A nanobody and its interface with the 13 kDa ribonucleoprotein-associated protein

The starting design is a nanobody of 119 residues that lies across helices and neighbouring loops of its target, the eukaryotic 13 kDa ribonucleoprotein-associated protein. All structures and outcomes described here are computed predictions, untested by experiment.

Target sequence: MSAPNPKAFPLADANLTNQILDLVQQAGQYKQLKKGANEATKTLNRGIAEFIVLTADTEPIEILLHLPLLCEDKNVPYVFVPSKTALGRACDVTRPVIACSVTTNEARELQSQIETIKRKIETLLI

Starting design: QVQLQESGGGLVQAGGSLRLSCAASGYTFGIHIMGWYRQAPGKEREFVAAITEDGRTEYADSVKGRFTISRDNAKNTVYLQMNSLKPEDTAVYYCAAFDLSGLSAEEYWGQGTQVTVSS

Predicted structure:
């Protein structure tokens, strides 16, 4: 068992990770998902990000660490999940994904699930 | 297709200063982060400092307050000003660049430049 990277804060536990990855998969189906660190950054700057998912096993982890700071500046929740491979699968791609953004949608079909996850993430950030 | 060339390493006495440079060439439009890592003999490569395209910086605790990273985007060059050097700063310093435009990161590394701090 490897120790989690302390810079990957906050880290979702197994149960929350599963909920996040399921929501990410659904967000992809509704076109509410942007994949990759640069795309996530763009959603933050455009003000359309609901929350950001990062990966704790990205090496070097420091390439992700500007995103938590930007999220804090924009008042957007963010959370680390343990595995970039698992995030890639949730994003419906065969490659690892190091970060992604769940975005707003005027149809609001996922809004209840998104708000539930955002509240859980916010309790970890305090 | 991104090539990194470090310069500025050398031998310096404790308490002294060095300035490292790293010039990026090739297809650099996708480079979002540049930084410095170091590796001392018998140790794992460790993070030193990084800077984003828009100037956000991150430092290892061991160098904070002594090292300053800066970037000239027009020249695609990153600098590491190293002040108040200590013998434990002795290492090969590697420039790194990261293209974050895809799903994961593309990594580019320089060959490294030796910094030796004598007591």
């Amino acid at each position: 068992m490897s120790a989690p990277n302390p810079k990957a804060f906050p880290l979702a536990d197994a149960n929350l990770t599963n909920q996040i990855l399921d929501l990410v998969q659904q967000a992809g189906q509704y076109k509410q998902l942007k994949k990759g660190a640069n795309e996530a950054t763009k959603t933050l700057n455009r003000g359309i990000a609901e929350f950001i998912v990062l990966t704790a096993d990205t090496e070097p982890i420091e390439i992700l660490l500007h995103l938590p700071l930007l999220c804090e500046d924009k008042n957007v929740p963010y959370v680390f999940v343990p595995s970039k491979t698992a995030l890639g699968r949730a994003c419906d791609v065969t490659r690892p994904v190091i970060a992604c953004s769940v975005t707003t949608n005027e149809a609001r079909e996922l809004q209840s699930q998104i708000e539930t996850i955002k509240r859980k993430i916010e309790t970890l950030l305090i | 297709q991104v090539q990194l060339q470090e310069s500025g390493g050398g031998l310096v006495q404790a308490g002294g200063s060095l300035r490292l440079s790293c010039a990026a060439s090739g297809y650099t439009f996708g480079i979002h982060i540049m930084g410095w890592y170091r590796q001392a003999p018998g140790k794992e490569r460790e993070f030193v400092a990084a800077i984003t395209e828009d100037g956000r910086t991150e430092y290892a605790d061991s160098v904070k307050g002594r090292f300053t990273i800066s970037r000239d985007n027009a020249k695609n060059t990153v600098y590491l000003q190293m002040n108040s050097l200590k013998p434990e700063d002795t290492a090969v310093y590697y420039c790194a660049a990261f293209d974050l435009s895809g799903l994961s990161a593309e990594e580019y590394w320089g060959q490294g430049t030796q910094v030796t701090v004598s007591s």

Numbering runs sequentially along each chain and follows no antibody scheme. At the centre of the site, binder I33, F98 and L100 surround target I63. The binder's CDR3 also makes backbone-to-backbone hydrogen bonds, from L100 to target N38 and from L103 to target I98, while H32 in CDR1 hydrogen-bonds to target N38. In CDR2, T52 and E58 rest against target H66 and L65 respectively, and R56 forms a salt bridge with target D73. Framework residues Y37 and F47 meet target P60 and E62. This is the initial working design, and each step is made on, and compared with, the best design so far.

Carrying F98→Y, the modelled complex appears less stable than the starting one. Tyrosine lies against target P60 and I63 just as phenylalanine does, so the contacts do not explain the loss. The added hydroxyl may be poorly accommodated on this nonpolar patch. F98 stays.

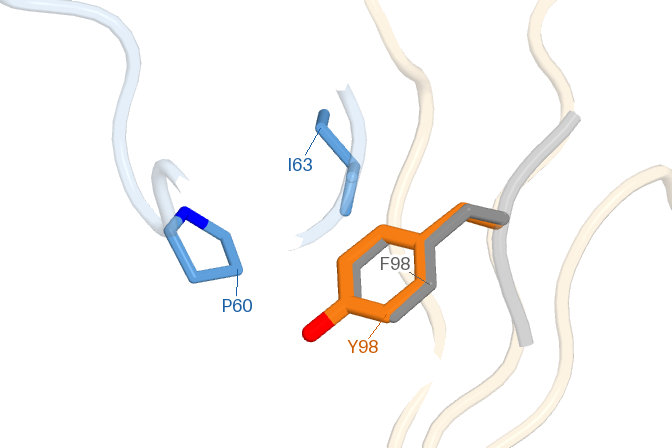
Binder F98→Y beside target P60 and I63, with the old side chain gray, the new one orange and target residues blue. Throughout, dashed lines are the polar contacts of just the one model drawn; the discussion ignores those that don't recur across predictions.

In predicted binding, the variant with L100→I and S101→T is impaired. Isoleucine still touches target A37 and I63, and threonine, like serine, only grazes target N38. However, N38 loses its hydrogen bonds to the binder's backbone at position 100 and to H32. Adjacent β-branched residues may distort the loop, though neither can be blamed alone. Both are dropped.

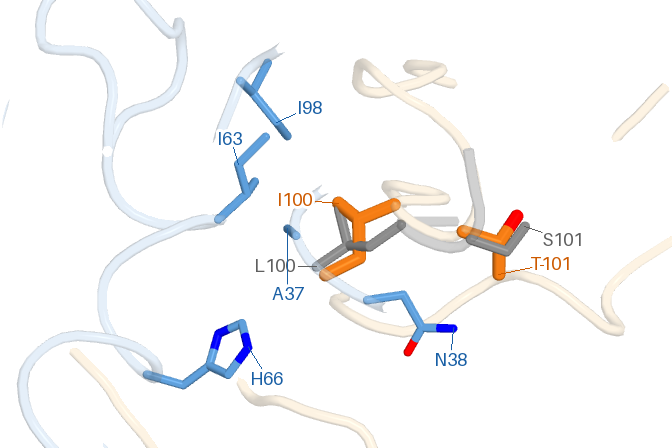
Binder L100→I and S101→T with target A37, N38, I63, H66 and I98.

As for F29→D with S104→D, the pair is predicted to improve affinity. Position 29 has no lasting contact with the target in either form. Serine 104 only brushes target P96 and I98, whereas aspartate settles against I98 and forms a salt bridge with target K84. That charge pair is the likeliest source of the gain, although this step does not isolate it. Both changes enter the working design.

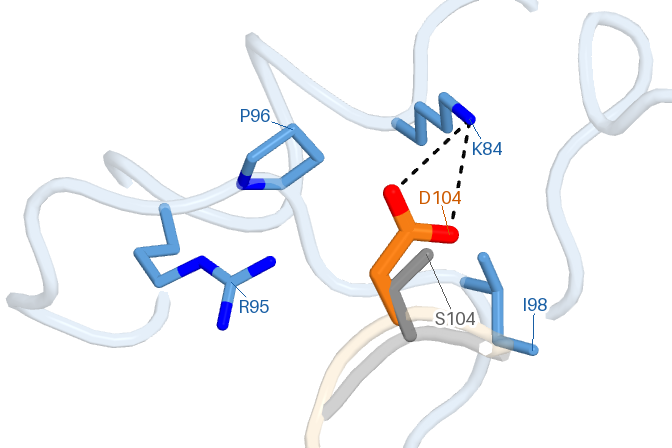
Binder S104→D with target K84, R95, P96 and I98.

With H32→T, the computed complex appears less stable than the working design. The smaller threonine keeps a hydrogen bond to target N38 but lacks histidine's packing there. Elsewhere, binder I33 gains contact with target H66, while L100 leaves target I63 and Y37 loses a hydrogen bond that it makes to target E62 in the working design. The cost may therefore be spread across the interface, and the change is not adopted at this step.

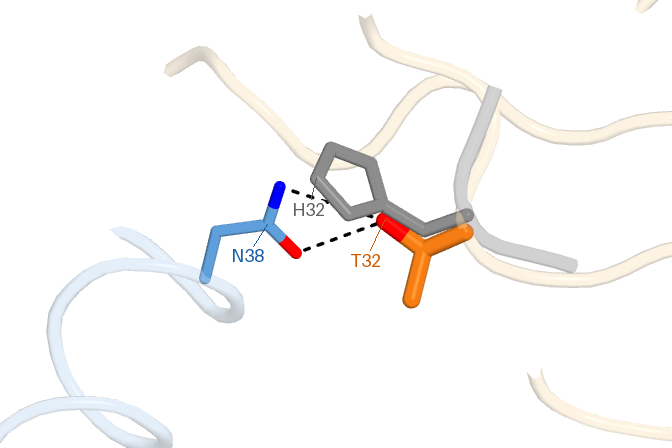
Binder H32→T next to target N38.

In modelled binding, the E58→L variant is improved. Glutamate scarcely reaches target L65 in the working design, whereas leucine sits against it. A nonpolar side chain plausibly suits this helix surface because it covers the target's leucine without drawing a charge out of water. L58 is carried forward.

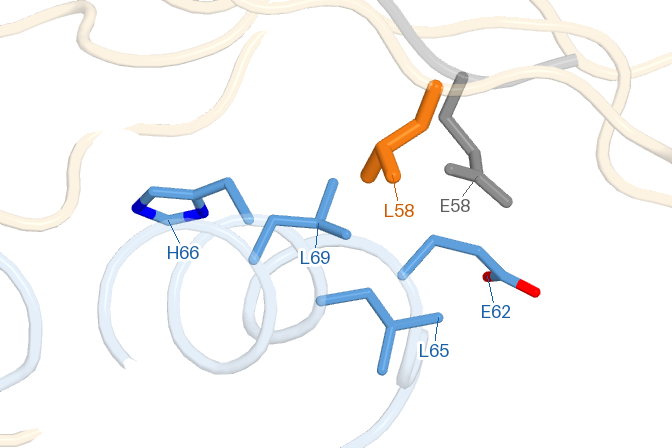
Binder E58→L with target E62, L65, H66 and L69.

Taken together, F98→R and L103→Y are expected to weaken affinity greatly. Arginine still meets target P60 and I63, and tyrosine keeps leucine's contacts with target K35, V93 and V97 and its backbone bond. Binder E106 gains a salt bridge with target R95, but Y37 loses its bond to target E62 and L100 its contact with target I63. A charge on the nonpolar centre, a bulkier residue at 103, or both could be responsible. Neither is kept.

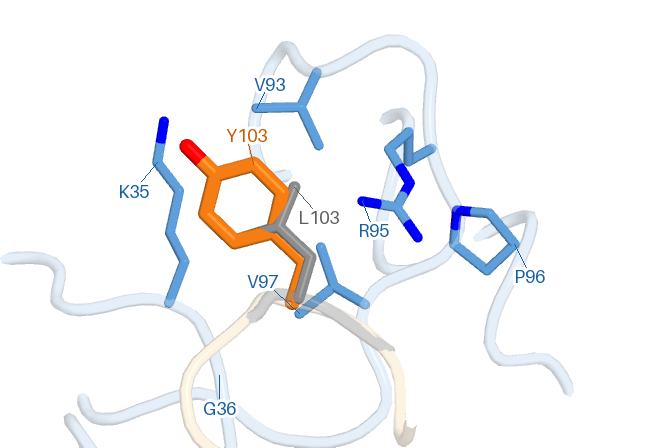
Binder L103→Y with target K35, V93, V97 and their neighbours.

Carrying I33→F and A105→Y, the predicted complex appears far less stable than the working design. Phenylalanine adds target E62 to the existing contact with I63. Where alanine only skims target I63 and I98, tyrosine presses on both, reaches target T58 and hydrogen-bonds to the backbone of target E59. Binder D104 loses its packing against target I98. These mostly added contacts do not explain the result, though the rings may crowd the site. Both changes are discarded.

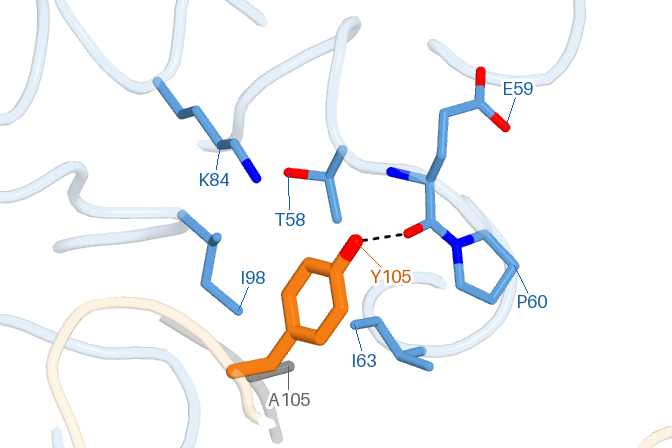
Binder A105→Y among target T58, E59, P60, I63, K84 and I98.

Predicted binding for the variant with G30→S, H32→T and R56→I is improved. Position 30 makes no stable contact before or after. Threonine 32 hydrogen-bonds to target N38, which histidine by now merely rests against. Isoleucine 56 trades the salt bridge with target D73 for packing against target H66. Since H32→T alone was unfavourable in an earlier background, this nonpolar contact is a plausible cause, but the contributions cannot be separated. All three join the working design.

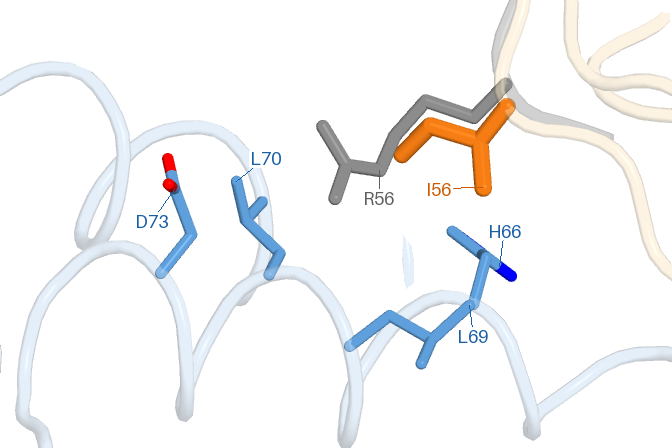
Binder R56→I with target H66, L69, L70 and D73.

In combination, T32→N, L58→W and E107→F are computed to weaken affinity. Asparagine preserves the bond to target N38. Tryptophan keeps target L65, adds H66 and hydrogen-bonds to the backbone of E62, while phenylalanine covers target E59 and P60, where glutamate hardly reached P60. Binder Y37, however, no longer packs against target E62. Larger rings again add contacts with no net benefit, for reasons that remain unclear, and the set is dropped.

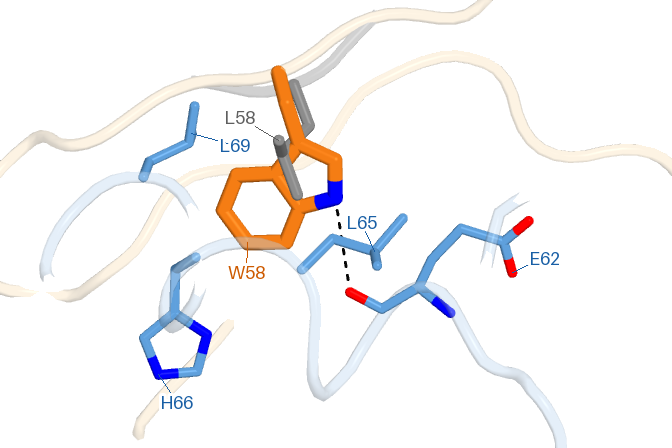
Binder L58→W with target E62, L65, H66 and L69.

With F98→V and A105→L, the modelled complex appears far less stable than the working design. Valine retains target I63 but loses P60, while leucine 105 makes firmer contact with I63 than alanine does. Binder T32 loses its bond to target N38, and Y37 and L100 lose their packing against target E62 and I63 respectively. The phenylalanine ring may help seat the surrounding interface, or leucine may intrude on it. The working design stands.

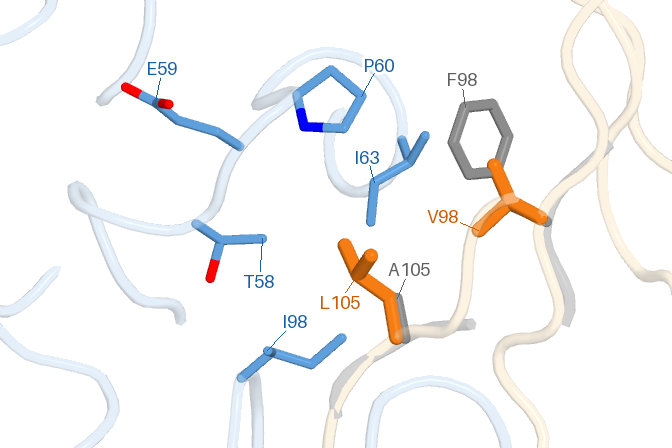
Binder A105→L and F98→V with target T58, E59, P60, I63 and I98.

In computed binding, the variant with T32→N, I56→R and L58→T is severely impaired. Asparagine again holds target N38. Arginine leaves target H66 to touch L70 and restore the salt bridge with D73, while threonine gives up target L65 and only grazes L69. Binder Y37 also loses its packing against target E62. The salt bridge seems a poor substitute for nonpolar coverage of this helix, and none of the changes is retained.

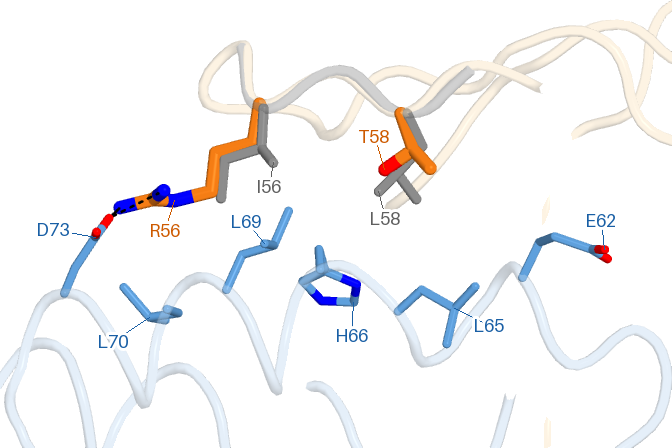
Binder I56→R and L58→T with target E62, L65, H66, L69, L70 and D73.

On its own, D104→F is predicted to weaken affinity sharply. Aspartate lies against target K84 and I98 and pairs with the lysine's charge. Phenylalanine abandons all of this for contact with target R95. This isolated change supports the inference that the salt bridge matters, and D104 stays.

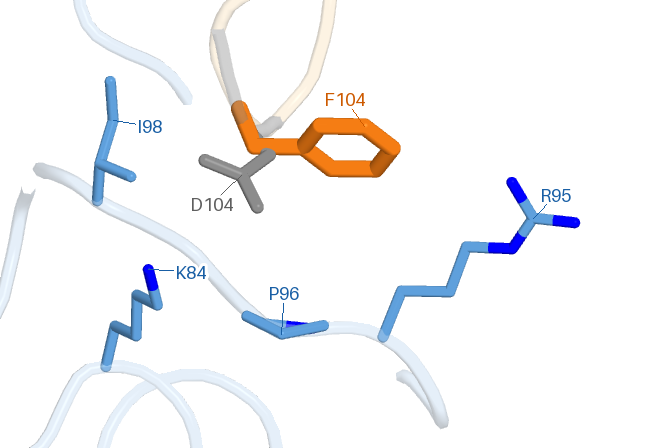
Binder D104→F with target K84, R95, P96 and I98.

Carrying I56→R, L58→R and L103→V, the computed complex appears far less stable than the working design. No reliable binding arrangement emerges, so the fate of the old contacts with target H66, L65 and the K35, V93 and V97 patch is unknown. Adding charges to the nonpolar face of CDR2 while shortening a CDR3 anchor may remove too much support. The changes are set aside.

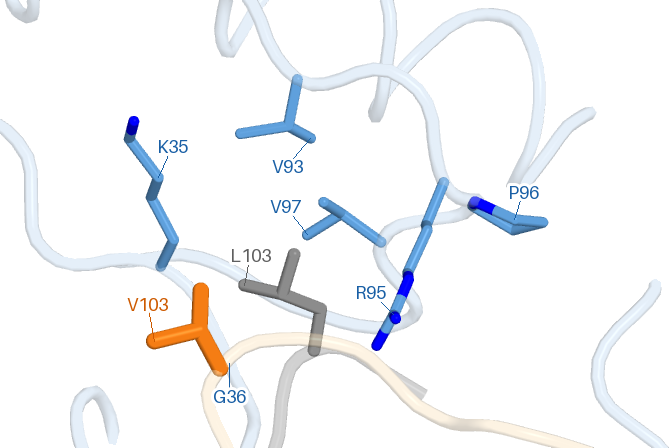
Binder L103→V with target K35, V93, V97 and nearby residues.

Expected binding for the variant with I33→T, L58→P and L100→F is greatly impaired. Threonine loses isoleucine's contacts with target I63 and H66, and proline touches target H66 in place of L65. Phenylalanine keeps leucine's contacts and spreads onto target N38, H66 and I98. The whole binder shifts: T32 loses its bond to target N38, and Y37 leaves target P60 and swaps its bond with E62 for one to that residue's backbone. Binder E44 pairs with target K7 but also nears the like charge of target E62. No single cause can be extracted from this rearrangement, and nothing is carried forward.

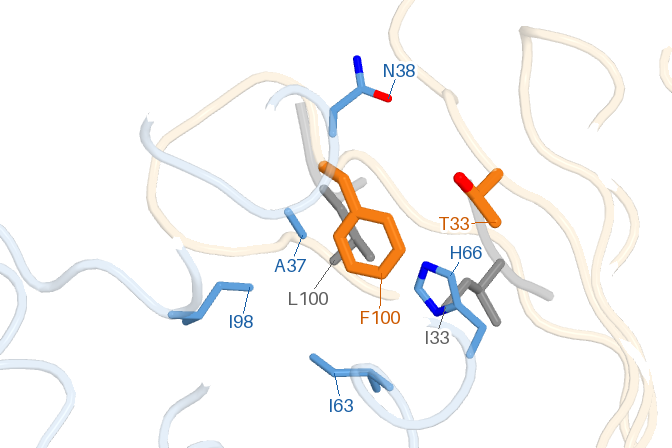
Binder L100→F and I33→T with target A37, N38, I63, H66 and I98.

As for L100→I with G102→K, the pair is predicted to weaken affinity. Isoleucine keeps leucine's contacts, this time including the backbone bond, and lysine, like glycine, scarcely meets target G36 and A37. Binder L58 gains target L69, but T32 loses its bond to target N38 and D104 its packing against target I98. Both variants containing I100 lose the hydrogen bond from position 32, which hints that leucine's shape matters, although the change is never tested alone. The pair is dropped.

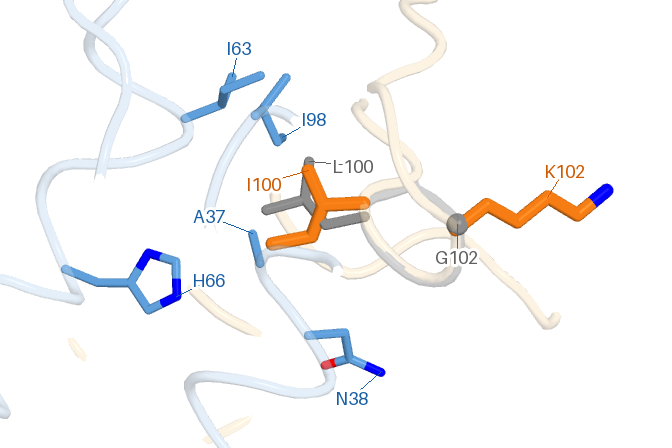
Binder L100→I and G102→K with target A37, N38, I63, H66 and I98.

The best design overall thus carries F29→D, G30→S, H32→T, R56→I, E58→L and S104→D. It is predicted to bind far better than the starting design, and its interface is modelled with confidence.

Final design: QVQLQESGGGLVQAGGSLRLSCAASGYTDSITIMGWYRQAPGKEREFVAAITEDGITLYADSVKGRFTISRDNAKNTVYLQMNSLKPEDTAVYYCAAFDLSGLDAEEYWGQGTQVTVSS

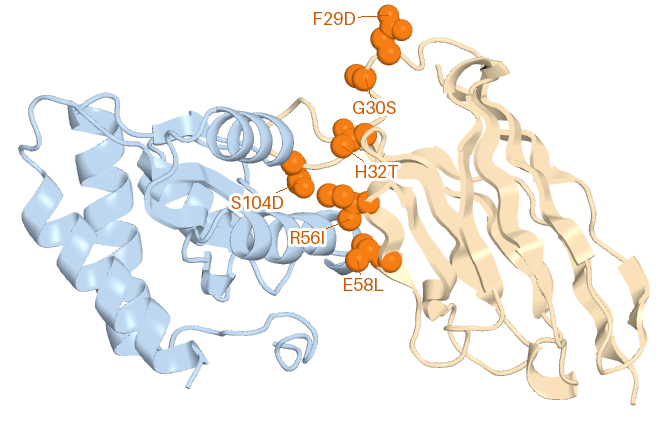
The final complex, with the target pale blue, the binder pale orange and side chains that differ from the start as orange spheres.

The predictions favour a binder that covers target P60 and I63 with a closely fitted nonpolar centre of I33, F98 and L100, flanked by Y37 and F47 at target E62. They favour leucines at binder positions 100 and 103, with backbone bonds to target N38 and I98, and an aspartate at 104 facing target K84. Along the helix bearing target L65 and H66, they favour medium-sized aliphatic side chains, most clearly leucine at 58 and probably isoleucine at 56. Binder position 32 supplies a hydrogen bond to target N38, though threonine there is favoured only in company with other changes.

They argue against replacing binder F98, removing the charge at 104, or placing charged or small polar residues at 56 and 58. They also discourage adding large aromatic rings for the sake of extra contacts. Much of this evidence comes from combined changes, but every variant that introduces such a ring is predicted to bind less well.